# Substitutions in a minibinder against a Pseudomonas carrier domain-containing protein

The target is a carrier domain-containing protein from Pseudomonas.

Target sequence: MEDTVLKLIEEAMEAGEGTLSKEQSLDWDSIAVLTFMSLANERLDKNLSANRLNACKSVDDVIGLVTES

Starting binder sequence: SALEELKELIRKYISRIKDDRKKRRLKRILDRAEDNEDEDQVIQILAVIADYIIAEGGEDPELARKLQELLDEVEKEQ

This is the structural model for those sequences.
């Protein structure tokens, strides 16, 4: 699950595979957040809050949010 | 419906974007939303896109007002 979420974040940011780590600070724009919401729904069947995603500060924060929902 | 009007106004905005990368990224999100059967998720995605447009598109206050009106109407229907 954690590696799957990491890869989706990389895809949403267009950052390239393998460029992010779990502990890394996450500084993503609104379009990347929207893209991630769409991907998480399509591939993981998760409905995520944009407000909560925007509050995430690291990749680990996003993983926790996906696992919680 | 207000939802269909919101989609159409957002698609019109996207079609006028000059930045090819931004245009492509937003168009992909909207295309996925049109295929999505979860109406609550679609509404959330469209609302965030509309808020983004309102914050960025300060040259066209009539567009911003129309978007806000449609958002308010869609959110009431939830």
């Amino acid at each position: 699950m954690e590696d799957t979420v990491l890869k989706l974040i990389e895809e949403a940011m267009e950052a390239g595979e393998g460029t992010l780590s779990k502990e890394q600070s996450l500084d993503w724009d609104s379009i990347a957040v929207l893209t991630f919401m769409s991907l998480a729904n399509e591939r993981l069947d998760k409905n995520l809050s944009a407000n909560r995603l925007n509050a995430c500060k690291s990749v680990d924060d996003v993983i926790g949010l996906v696992t919680e929902s | 419906s207000a939802l269909e009007e919101l989609k159409e106004l957002i698609r019109k905005y996207i079609s006028r974007i000059k930045d090819d990368r931004k245009k492509r990224r937003l168009k992909r999100i909207l295309d996925r939303a049109e295929d999505n059967e979860d109406e609550d998720q679609v509404i959330q995605i469209l609302a965030v896109i509309a808020d983004y447009i309102i914050a960025e598109g300060g040259e066209d206050p009539e567009l911003a007002r129309k978007l806000q009106e449609l958002l308010d109407e869609v959110e009431k229907e939830q």

Nothing here is measured experimentally, and all structures and outcomes are computational predictions.

## 1. Lys23→Arg/Ile45→Thr

The binder substitutions Lys23→Arg/Ile45→Thr are predicted to be tolerated. Position 23, in helix 2, makes no lasting contact with the target as either basic residue. In helix 3, Ile45 only grazes target Leu34 and Met37, as does the smaller, more polar threonine. The starting design remains the parent sequence, the best so far and the basis of the next mutant.

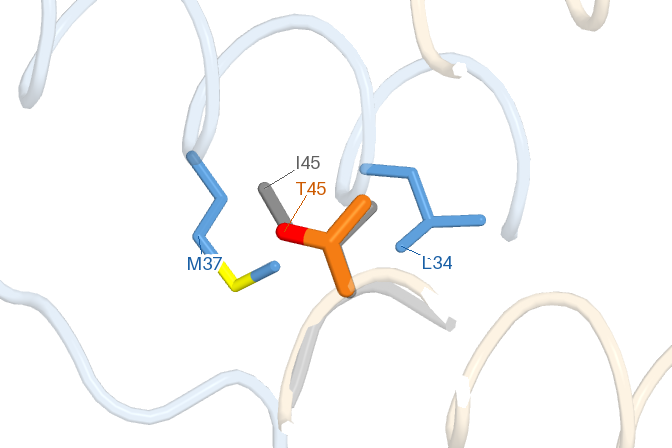
Ile45→Thr beside target Leu34 and Met37, with the old side chain in gray, the new one in orange and target residues in blue. Only one of the repeated predictions is pictured each time, with dashes for its possible hydrogen bonds; some don't hold up in repeat predictions, and the text doesn't count them.

## 2. Arg21→Val/Leu26→Met

Predicted affinity falls with Arg21→Val/Leu26→Met, both in helix 2, and the pair is dropped. Arg21 forms a salt bridge with target Glu14, which the short, uncharged valine cannot replace. Methionine rests against target Ile31 as leucine does, and binder Tyr52 gains contact with target Ser30. The lost charge pair is the likelier cause, although this mutant does not separate the two substitutions.

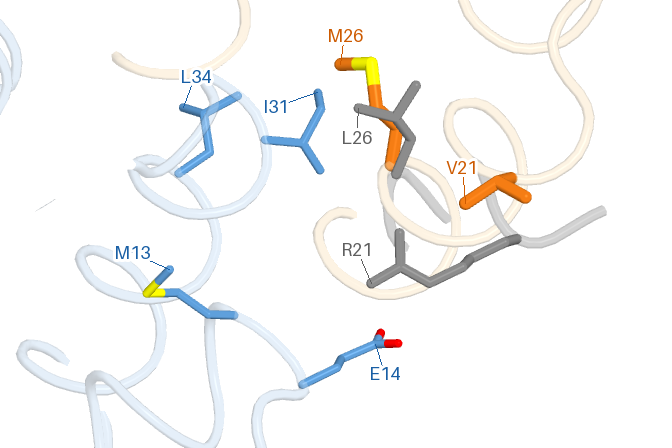
Arg21→Val/Leu26→Met with target Met13, Glu14, Ile31 and Leu34.

## 3. Val48→Gly

Val48→Gly, in helix 3, is predicted to boost binding greatly. Valine sits against target Leu34, whereas glycine hardly reaches it, and binder Ile45 now packs against target Met37. Glycine usually costs both helix stability and hydrophobic contact, but removing the branched side chain may let this helix settle better against the target. The mutant becomes the parent sequence.

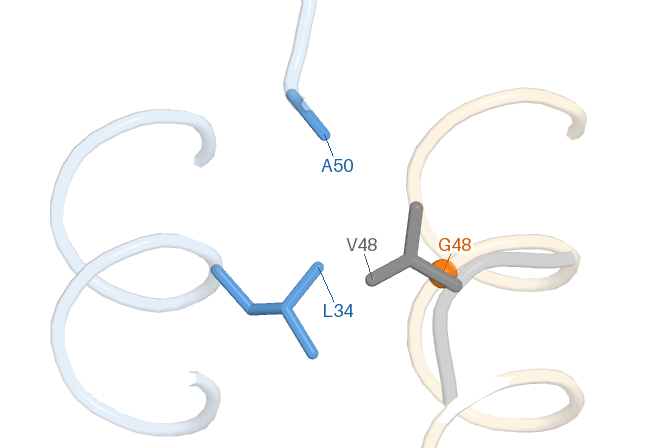
Val48→Gly with target Leu34 and Ala50.

## 4. Ile29→Val/Gln41→Tyr

The Ile29→Val/Gln41→Tyr combination is predicted to be damaging and is not kept. Valine at 29, in helix 2, retains the contacts with target Leu34 and Thr35. In helix 3, Tyr41 lies against target Asn41 as glutamine does, and adds contact with Asn47 and a hydrogen bond to the Met37 backbone. Binder Ile45, however, loses its packing against target Ser38. The bulky ring may displace helix 3, or the shorter valine may fill its site less well.

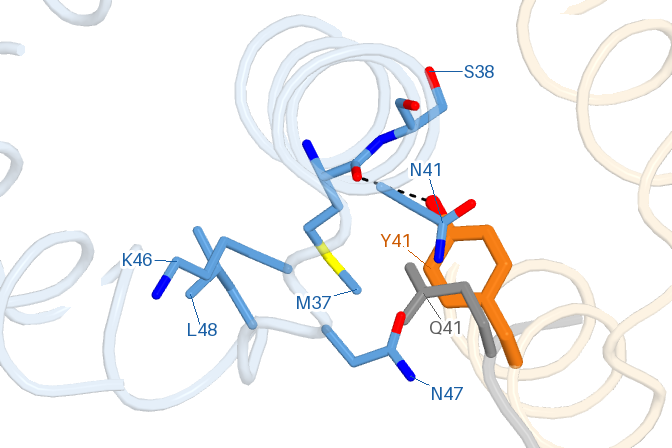
Gln41→Tyr among target residues including Met37, Ser38, Asn41 and Asn47.

## 5. Tyr52→Val

Predicted affinity holds about level with Tyr52→Val, and the parent sequence stands. The tyrosine, in helix 3, lies against target Ser30 and Ile31, while valine only brushes Ser30 and Leu34. The aromatic contact therefore seems to contribute little.

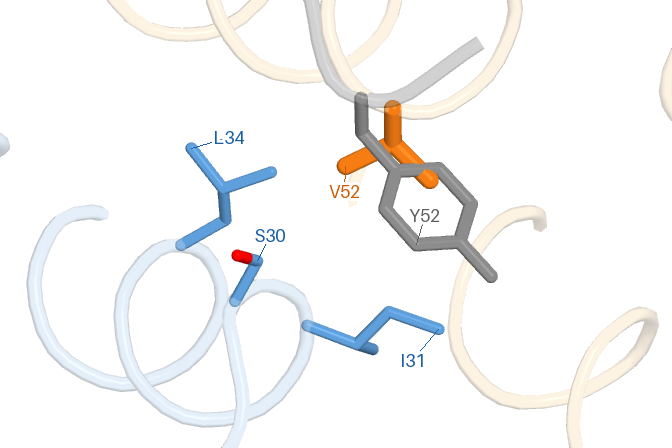
Tyr52→Val with target Ser30, Ile31 and Leu34.

## 6. Arg21→Leu

On its own, Arg21→Leu is predicted to diminish binding, so arginine stays. The salt bridge to target Glu14 gives way to a glancing contact with the same residue. With position 21 now isolated, the result suggests that this acidic target loop favors a positive partner over a hydrophobic one.

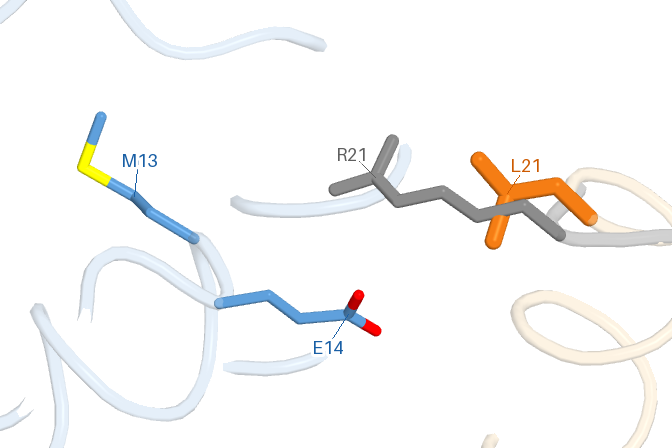
Arg21→Leu with target Met13 and Glu14.

## 7. Leu26→Lys/Gln41→Glu

Leu26→Lys/Gln41→Glu is predicted to be severely damaging and is discarded. In the parent sequence, Leu26 contacts target Ile31 and Gln41 contacts target Asn41. The mutant cannot be placed reliably on the target, so its contacts are unknown. A charge beside the nonpolar Ile31 is a plausible liability, but the glutamate may also contribute.

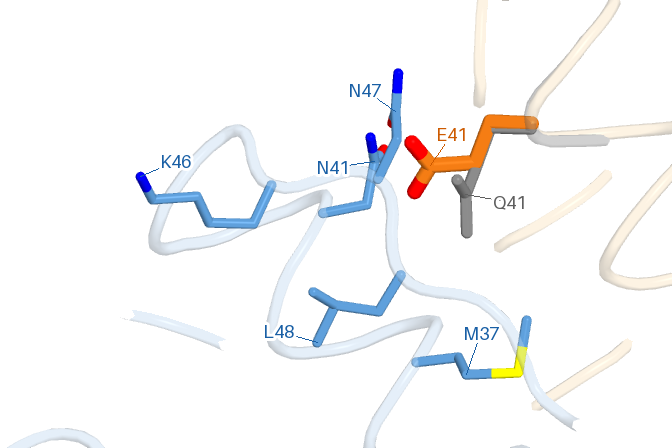
Gln41→Glu, superimposed on the pose of the parent sequence, with target Met37, Asn41, Lys46, Asn47 and Leu48.

## 8. Glu39→Val

Glu39→Val leaves predicted affinity essentially unchanged. Neither side chain at this helix 3 position engages the target consistently, which probably explains why exchanging an acid for a hydrophobic group matters so little. The parent sequence keeps Glu39.

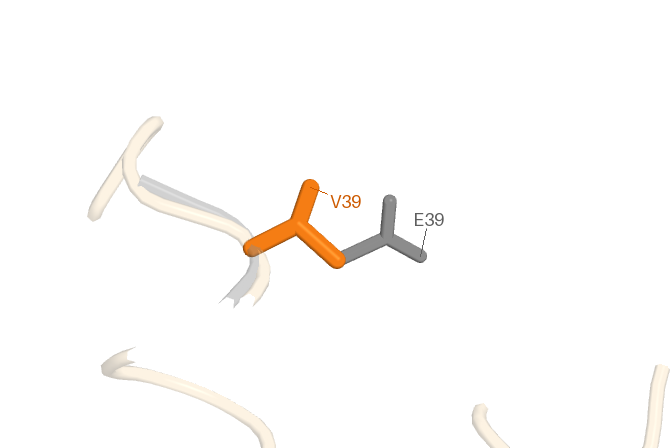
Glu39→Val, with no target residue near enough to be shown.

## 9. Lys22→Glu/Asp38→Ser

With Lys22→Glu/Asp38→Ser, predicted affinity falls, and neither substitution is retained. Lys22, in helix 2, leans on target Ile31, which glutamate scarcely reaches. In the binder loop between helices 2 and 3, Ser38 gives up the hydrogen bond that aspartate makes to target Asn47. Binder Ile45 also loses its packing against target Met37. Either substitution could be responsible, and the charge reversal may be unwelcome on a helix that faces target Glu14 and Asp29.

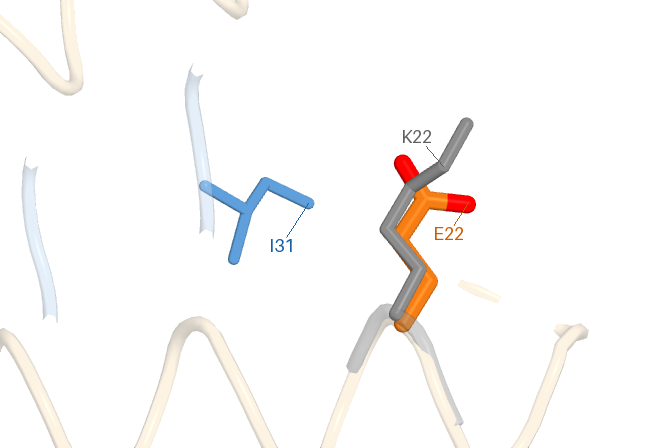
Lys22→Glu beside target Ile31.

## 10. Ile49→Val

The conservative Ile49→Val substitution in helix 3 is predicted to be tolerated. Both side chains make only marginal contact with target Leu34. Binder Lys22 no longer packs against target Ile31, apparently at little cost. The parent sequence is unchanged.

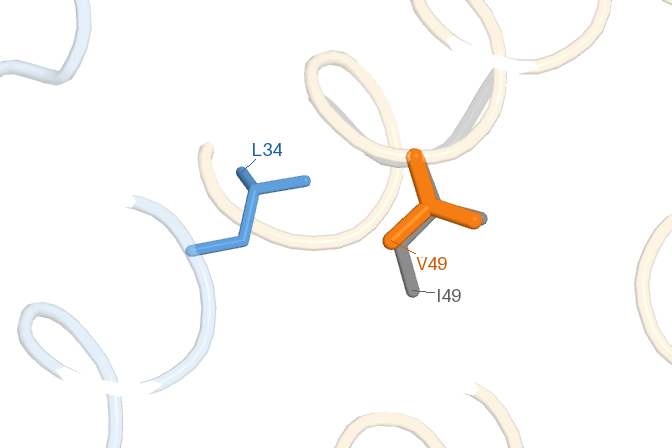
Ile49→Val beside target Leu34.

## 11. Asp38→Asn

Asp38→Asn is predicted to be neutral and is not adopted. Asparagine touches target Asn47 without the hydrogen bond made by aspartate. Binder Gln41 and Gln44 gain hydrogen bonds to the backbone of target Leu48 and Ala50, respectively, while binder Lys22, Gln41 and Ile45 lose their respective packing against target Ile31, Asn41 and Met37. These gains and losses may roughly cancel.

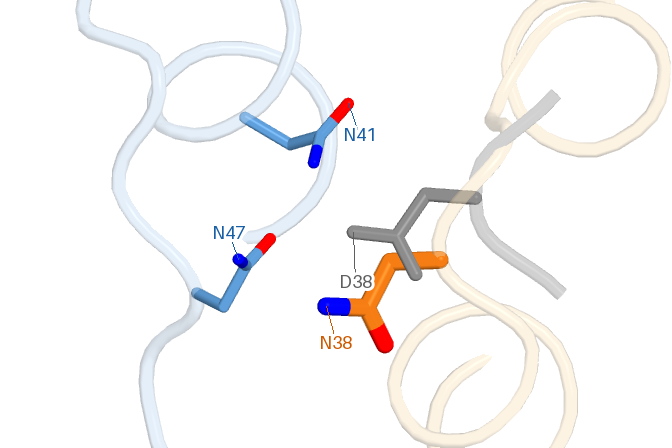
Asp38→Asn with target Asn41 and Asn47.

## 12. Arg25→Ser/Ile49→Gln

For Arg25→Ser/Ile49→Gln, predicted affinity falls steeply, and the mutant is set aside. Arg25, in helix 2, lies against target Glu14 and Ile31 and forms a salt bridge with Asp29, whereas serine merely skims Ile31 and Thr35. Gln49, like isoleucine, is at the limit of contact with target Leu34. Binder Arg21 gains packing against target Glu14, and binder Ile45 loses it against target Ser38. Removing an arginine that supplies both charge and nonpolar surface is probably costly, although the polar Gln49 may share the blame.

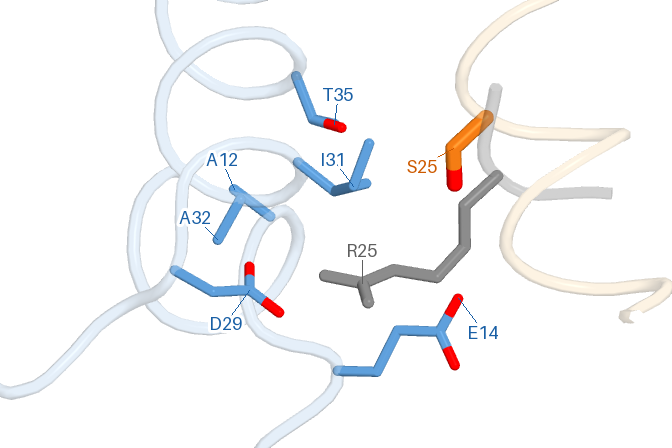
Arg25→Ser among target residues including Glu14, Asp29, Ile31 and Thr35.

## 13. Lys22→Ile/Arg24→Val

Together, Lys22→Ile/Arg24→Val in helix 2 are predicted to diminish binding and are not carried forward. Isoleucine preserves the contact of Lys22 with target Ile31, but valine abolishes the salt bridge from Arg24 to target Glu14. The contacts point to position 24, in line with the results at position 21, though neither substitution is examined alone.

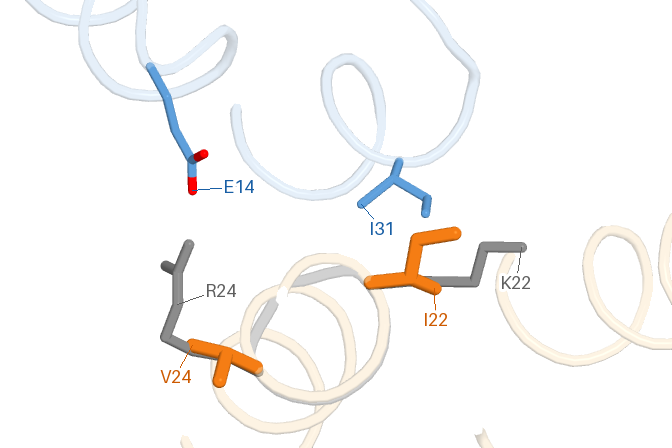
Lys22→Ile/Arg24→Val with target Glu14 and Ile31.

## 14. Tyr52→Glu

Tyr52→Glu is predicted to be tolerated, without displacing the parent sequence. Glutamate keeps the contact with target Ile31 and forms a hydrogen bond to Ser30, where tyrosine simply packs. Binder Gln41 gains a hydrogen bond to the target Leu48 backbone, while binder Ile45 loses its packing against target Met37. Since it accepts aromatic, aliphatic and acidic residues, position 52 appears permissive.

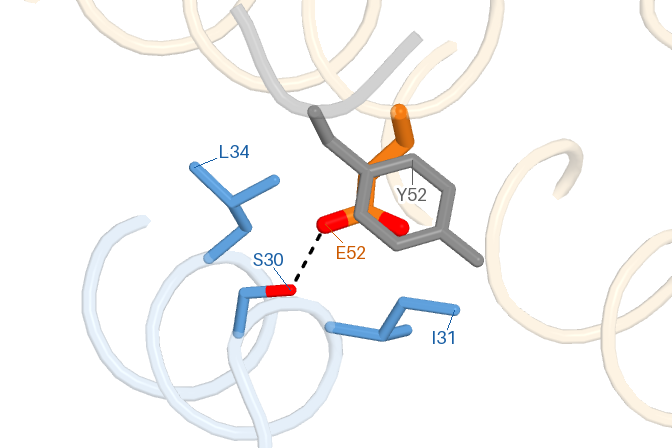
Tyr52→Glu with target Ser30, Ile31 and Leu34.

## 15. Arg21→Trp/Ile49→Gln

Arg21→Trp/Ile49→Gln is predicted to diminish binding sharply and is rejected. Tryptophan lies against target Glu14 but cannot reproduce the salt bridge, and Gln49 makes fuller contact with target Leu34 than isoleucine does. Packing is lost between binder Lys22 and target Ile31, and between binder Arg25 and target Glu14. The decline exceeds that for Arg21→Leu, perhaps because of the bulk of the indole or the polar amide beside Leu34.

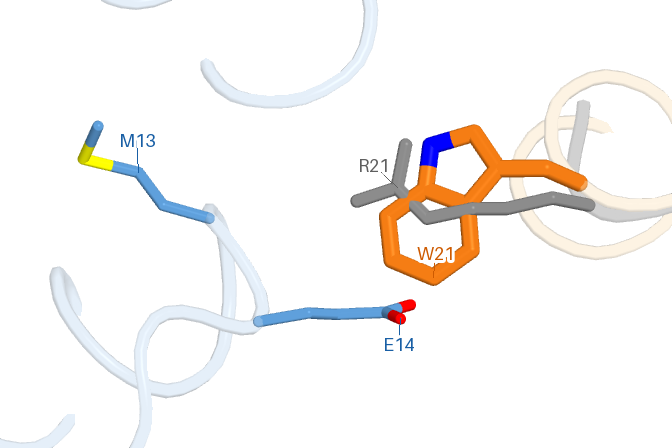
Arg21→Trp with target Met13 and Glu14.

## 16. Asn36→Ser/Ile49→Val

Asn36→Ser/Ile49→Val is predicted to be advantageous, and both substitutions enter the parent sequence. In the binder loop, Asn36 forms a hydrogen bond to target Asn41, which serine only brushes. Binder Asp38 now bonds to Asn41 instead, despite approaching the like charge of target Asp45, and binder Gln41 gains a hydrogen bond to the target Leu48 backbone. Position 49 stays in marginal contact with target Leu34. Because Ile49→Val alone is neutral, the gain probably depends on Ser36, by itself or with Val49, perhaps through making room for these new bonds.

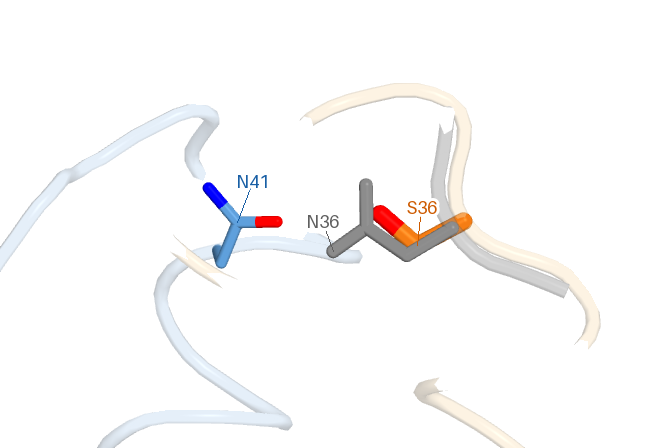
Asn36→Ser beside target Asn41.

## Resulting design and target preferences

The best design overall carries Asn36→Ser/Val48→Gly/Ile49→Val. Its interface is modelled with confidence, and its predicted binding is far better than that of the starting design.

Final binder sequence: SALEELKELIRKYISRIKDDRKKRRLKRILDRAEDSEDEDQVIQILAGVADYIIAEGGEDPELARKLQELLDEVEKEQ

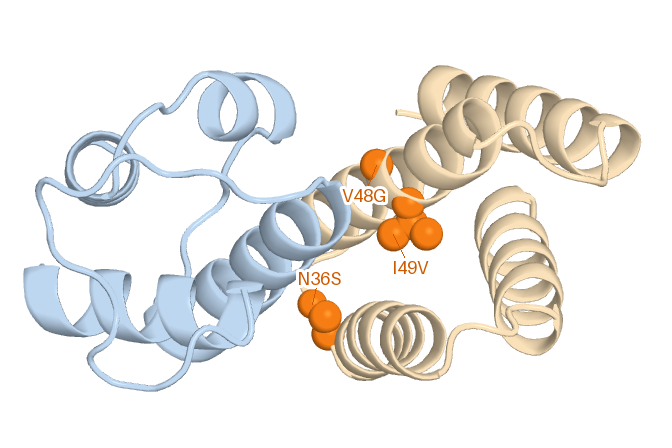
The final complex, with the target in pale blue, the binder in pale orange and the side chains that differ from the start as orange spheres.

The predictions favor long, positive side chains on binder helix 2, with Arg21 and Arg24 pairing with target Glu14, and Arg25 with target Asp29. Binder Arg32 also pairs with target Glu42, although it is never varied. Beside these charges, nonpolar binder residues cover a target helix: Leu26 meets Ile31, Ile29 meets Leu34 and Thr35, and Ile45 meets Met37 and Ser38.

Small side chains are favored at two binder positions: glycine over valine at 48, opposite target Leu34, and serine over asparagine at 36, at least alongside Val49. Polar binder residues Asp38 and Gln41 then supply hydrogen bonds to target Asn41 and the Leu48 backbone. Binder positions 23, 39 and 52 accept the alternatives examined.

The predictions argue against replacing the binder arginines at 21, 24 or 25 with uncharged residues, most directly at 21. On the evidence of double mutants alone, they also disfavor a charge at 26, an acid at 22, tyrosine or glutamate at 41, and glutamine in place of an aliphatic side chain at 49.